# Fitting a minibinder to a bacterial MarR regulator

A lone tryptophan sits in one of this target's helices, amid a stretch of tyrosines, leucines and a few polar side chains. The target is a bacterial winged helix-turn-helix transcriptional regulator of the MarR family, and the binder is a 72-residue miniprotein with two helices.

Target sequence: MYKPLLDKIGVTYPQYLALLVLWEHGRVSVKKMGELLYLDSGTLTPMLKRMQEQGLVICERSQEDERVVLVSLTEKGASLRDKA

Starting binder: SMRRRMLRATLRMQVQTFNRAERLDRRRRRIENGPMGGSPAGQRMIRSLEARIERLEREMEMLLAIYMALLN

All structures and binding effects here are computed, and none is measured. Mutations always refer to the binder, and each trial is made on the current lead and compared with it. The first lead is the starting design, which the model cannot place reliably on the target.

## Trial 1: Q14E and N72D

With Q14E in the first helix and N72D at the tail, the predicted effect is negative. Both mutations turn a neutral amide into an acid. The binder's placement remains uncertain, so contacts offer no explanation.

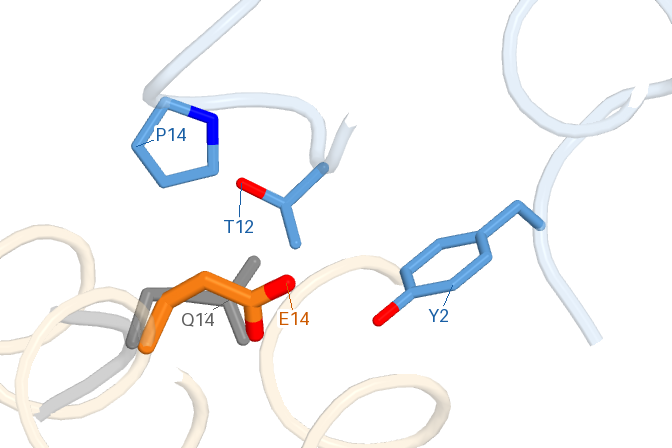
Q14E near target Y2, T12 and P14, with the old binder overlaid on the new pose: old side chain gray, new one orange, target residues blue. In every panel, a dashed line is a polar contact in that particular model; some don't hold up in repeat predictions, and the text doesn't count them.

## Trial 2: M60D and Y67I

M60D and Y67I, both in the second helix, leave predicted affinity about the same. I67 rests against target Y13, while D60 finds no consistent partner. The starting design stays in place.

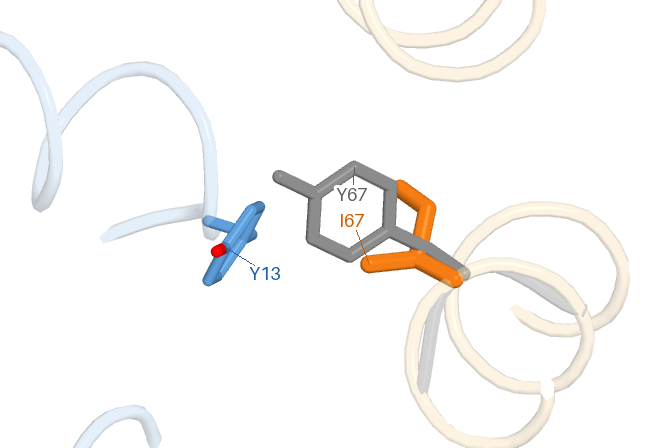
Y67I beside target Y13, with the old binder overlaid on the new pose.

## Trial 3: M60F and M68A

The pairing of M60F with M68A is inferior by the score. One flexible methionine becomes a rigid ring and the other shrinks to a methyl group. Without a dependable pose, neither can be singled out.

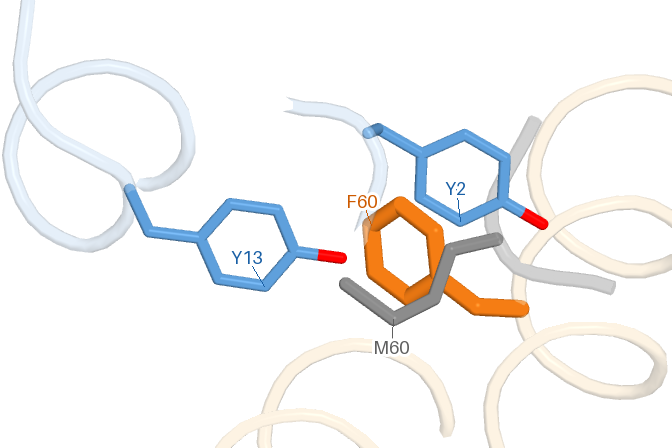
M60F with target Y2 and Y13.

## Trial 4: Q14H and L71F

Predicted affinity decreases with Q14H and L71F. These put rings in the first helix and near the end of the second, but the binder still has no well-defined position from which to read a cause.

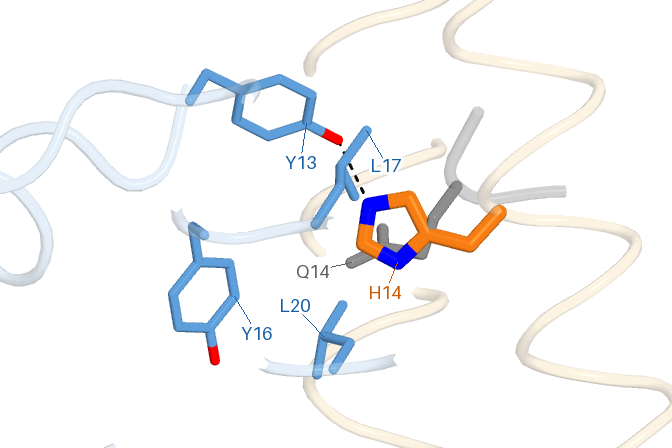
Q14H with target Y13, Y16, L17 and L20.

## Trial 5: R8E and M60I

For R8E with M60I, the predicted effect is roughly neutral. E8 lies against target L36, and I60 meets target Y2 and Y13. A branched hydrocarbon is a reasonable partner for tyrosine rings, but the pair brings no clear gain and is not kept.

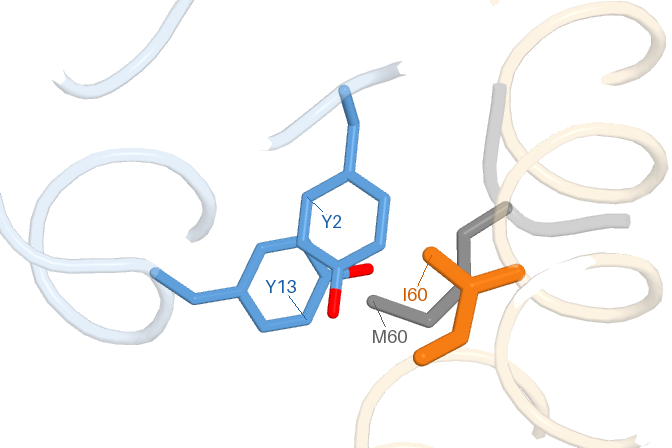
M60I with target Y2 and Y13.

## Trial 6: Y67D

Y67D alone is about level with the current lead by the score. The aspartate hydrogen-bonds to target Y16 and touches L20. Plausible local contacts are apparently not enough to improve the design as a whole.

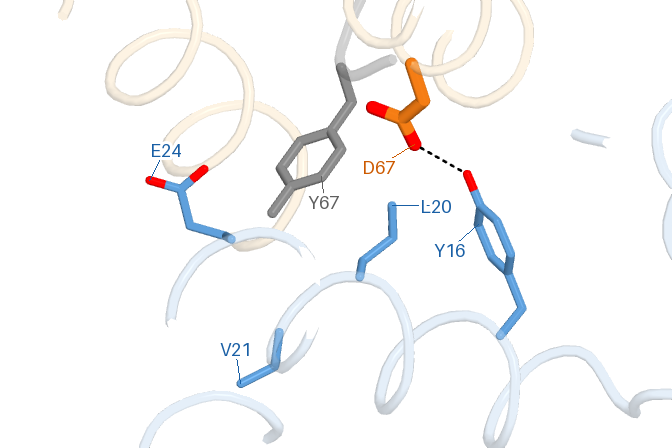
Y67D with target Y16, L20, V21 and E24.

## Trial 7: M60S

M60S has a negative predicted effect. The pose stays unresolved, but this single mutation suggests that a small polar side chain serves position 60 less well than greasy methionine.

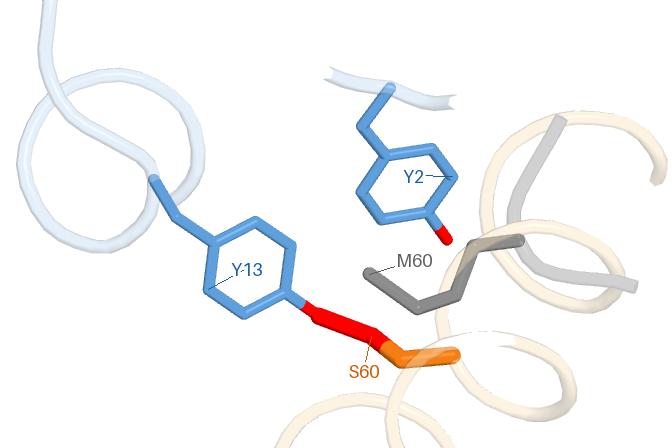
M60S with target Y2 and Y13.

## Trial 8: L11T and R12D

When L11T and R12D enter the first helix, predicted affinity decreases. Threonine and aspartate both favor helices less than the residues they replace. That may matter, though there is no trustworthy pose to check it against.

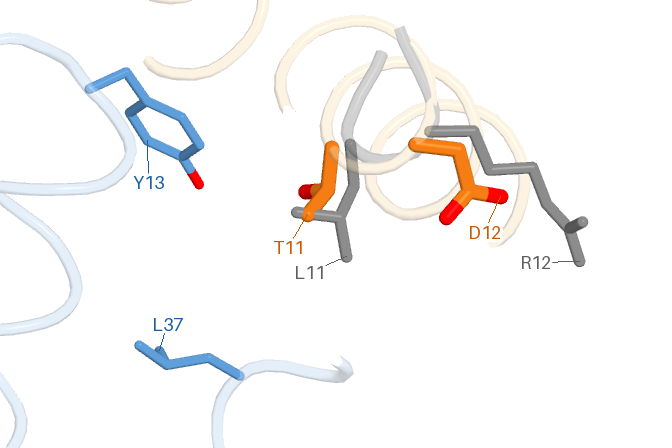
L11T and R12D near target Y13 and L37, with the old binder overlaid on the new pose.

## Trial 9: M60Y and N72A

M60Y with N72A is inferior by the score. Position 60 gains a bulky ring and the tail loses its amide. The placement is again too uncertain to explain the result, and the starting design remains the current lead.

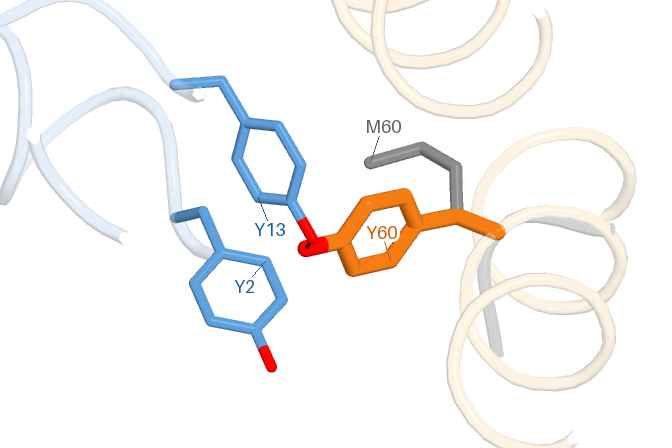
M60Y with target Y2 and Y13.

## Trial 10: R12F and M60L

With R12F and M60L, predicted affinity increases sharply. The previously unsettled binder now has F12 against target Y38 and L60 against target Y2 and Y13.

Each helix thus offers a hydrophobic side chain to tyrosine rings, which plausibly anchors the binder at two separate points. Neither mutation is tested alone, so they share the credit, and both carry forward.

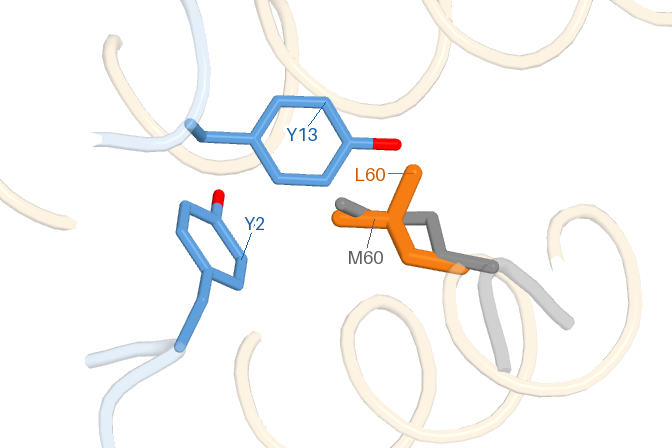
M60L with target Y2 and Y13.

## Trial 11: Q14L and R23A

The predicted effect of Q14L and R23A is strongly positive. Binder Q14 already leans on target L17, and L14 keeps that contact with a fully nonpolar side chain. Binder position 23 has no lasting target contact as either arginine or alanine.

Matching leucine to leucine is an attractive explanation, since it avoids tucking an amide against hydrocarbon, but R23A may contribute indirectly. Both join the current lead.

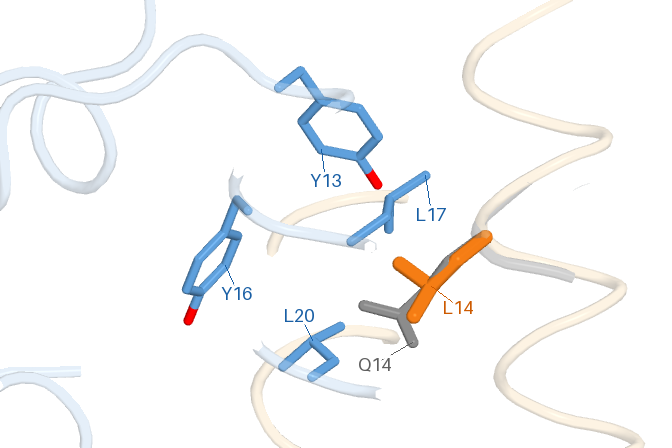
Q14L with target Y13, Y16, L17 and L20.

## Trial 12: L7T and R8D

L7T with R8D is far inferior by the score. In the current lead, R8 forms a salt bridge with target E24, hydrogen-bonds to H25 and lies against L36. D8 only grazes H25 and L36. T7 retains the contact L7 makes with E24, but binder Y67 loses its hydrogen bond to that glutamate.

Replacing a long cation with a short anion near E24 is the likely problem, although L7T could share the blame.

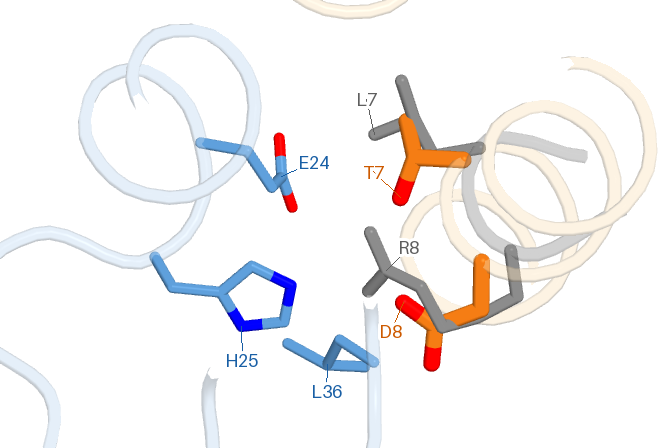
R8D and L7T with target E24, H25 and L36.

## Trial 13: L64G

Predicted affinity increases with L64G. Binder L64, in the second helix, presses against target Y16, whereas glycine scarcely reaches it.

Losing a contact does not explain a gain, and glycine usually destabilizes helices. Perhaps the leucine crowds Y16 and its removal lets the helix settle, but that is conjecture. G64 is carried forward.

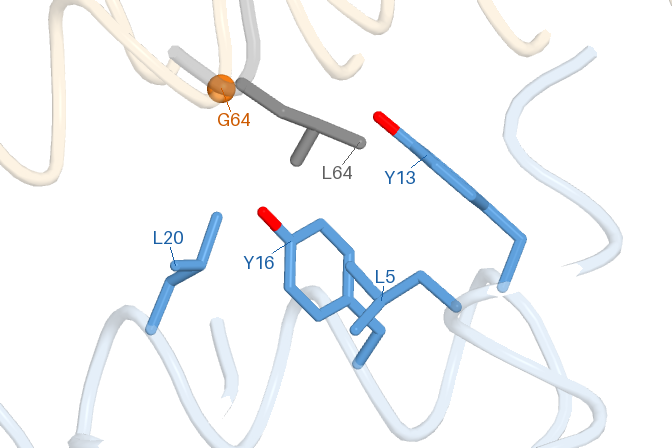
L64G with target L5, Y13, Y16 and L20.

## Trial 14: F18E and R58L

F18E and R58L together have a strongly negative predicted effect. Binder F18 sits against target Y13 and P14. E18 keeps P14 but leaves Y13, hydrogen-bonds to target T12 and forms a salt bridge with R50, and the binder adopts a different pose. Neither R58 nor L58 engages the target consistently.

The new polar contacts seem a poor trade for a ring nestled against tyrosine and proline, though F18E is not isolated here.

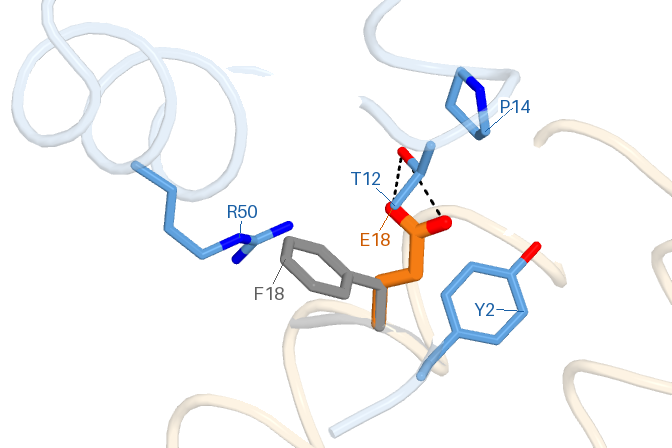
F18E near target Y2, T12, P14 and R50, with the old binder overlaid on the new pose.

## Trial 15: L71Y

L71Y makes predicted affinity decrease steeply. Binder L71 fits against the target's tryptophan, W23, along with E24 and R81, and makes a backbone hydrogen bond to R81. Tyrosine keeps all three neighbors and hydrogen-bonds to R81 and the W23 backbone.

Locally that looks fine, but binder L60 loses target Y2. The larger ring may shift the second helix enough to loosen a distant contact.

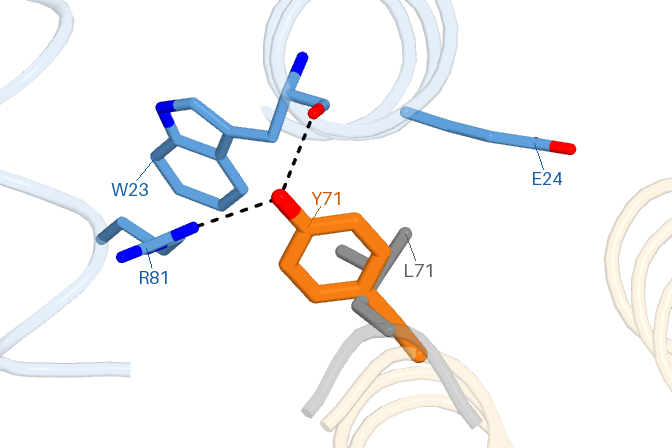
L71Y with target W23, E24 and R81.

## Trial 16: L60F and M68F

By the score, L60F with M68F is markedly inferior. F60 keeps target Y13 but exchanges Y2 for Y16 and L17. F68 adds target L20 and R81 to methionine's partners, W23 and A84, and binder F18 picks up target M1.

Meanwhile, binder L14 loses target L17, and L71 loses its backbone hydrogen bond to R81. Together, the two rings appear to gain contacts by displacing better ones.

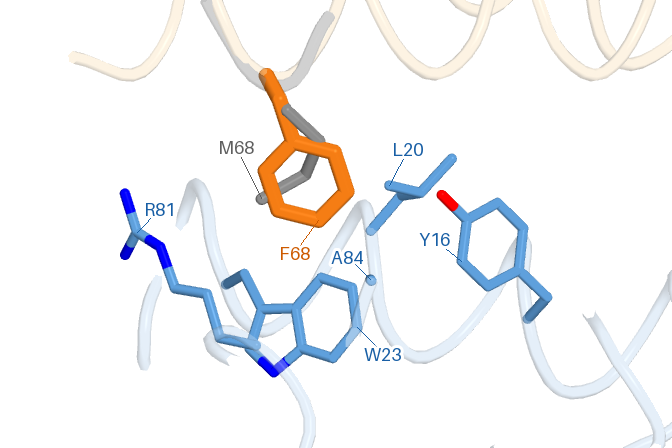
M68F with target Y16, L20, W23, R81 and A84.

## Trial 17: R58Q

R58Q leaves predicted affinity essentially unchanged. Neither side chain holds a contact with the target, so the charge at this second-helix position seems to matter little. The current lead keeps R58.

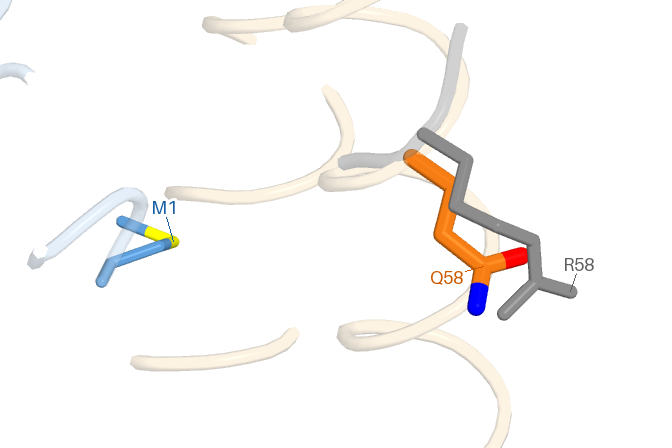
R58Q with target M1.

## Trial 18: Y67K

For Y67K, the predicted effect is large and negative. Binder Y67 lies against target L20 and hydrogen-bonds to both the L20 backbone and E24. Lysine maintains none of this, and the pose changes.

A cation might seem a natural partner for E24, but this arrangement apparently needs tyrosine's ring and hydroxyl. The mild result of Y67D in trial 6 comes from the starting design, which has no settled pose to lose.

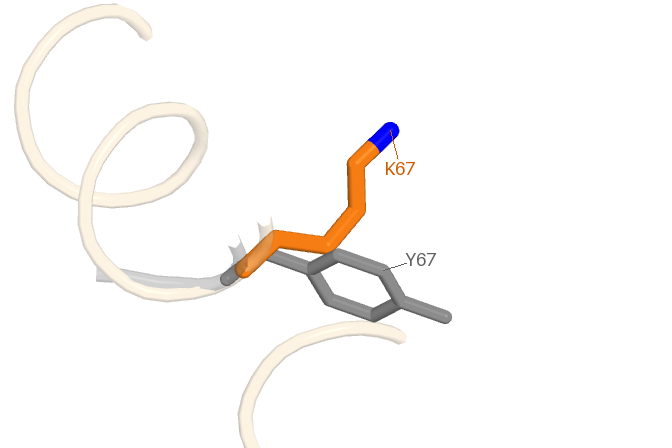
Y67K, with no target residue close enough to be drawn.

## The final design

The best design overall emerges from trial 13 and carries R12F, Q14L, R23A, M60L and L64G. It is far superior to the start by the score, and its interface is predicted with confidence.

Final binder: SMRRRMLRATLFMLVQTFNRAEALDRRRRRIENGPMGGSPAGQRMIRSLEARIERLERELEMLGAIYMALLN

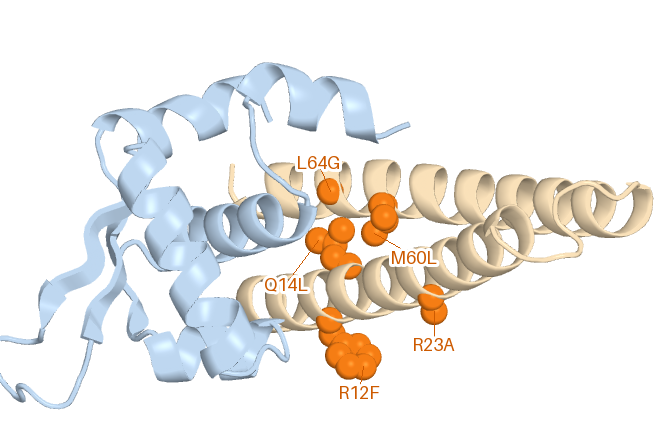
The whole final complex, with the target pale blue, the binder pale orange and side chains that differ from the start as orange spheres.

## What this target wants

The predictions favor a largely hydrophobic face spread over both binder helices. On the first, L11 and V15 cover target L37, F12 and V15 meet Y38, L14 meets L17, and F18 rests against Y13 and P14. On the second, L60 bridges target Y2 and Y13, while M68 and L71 flank W23. The modelled fit prefers aliphatic side chains at these three second-helix positions and does better with glycine than leucine at 64.

The key polar contacts gather around target E24, which takes a salt bridge from binder R8 and a hydrogen bond from Y67, with L7 alongside. At the edges, binder N72 hydrogen-bonds to target R81, and E57 and E61 touch target Y2 and M1.

Once this pose is established, the predictions argue against lysine at 67 and tyrosine at 71. With less certainty, because these come from paired mutations, they also disfavor acids at 8 and 18 and phenylalanines at 60 and 68. An extra ring or hydrogen bond is expected to help only if the rest of the interface stays seated.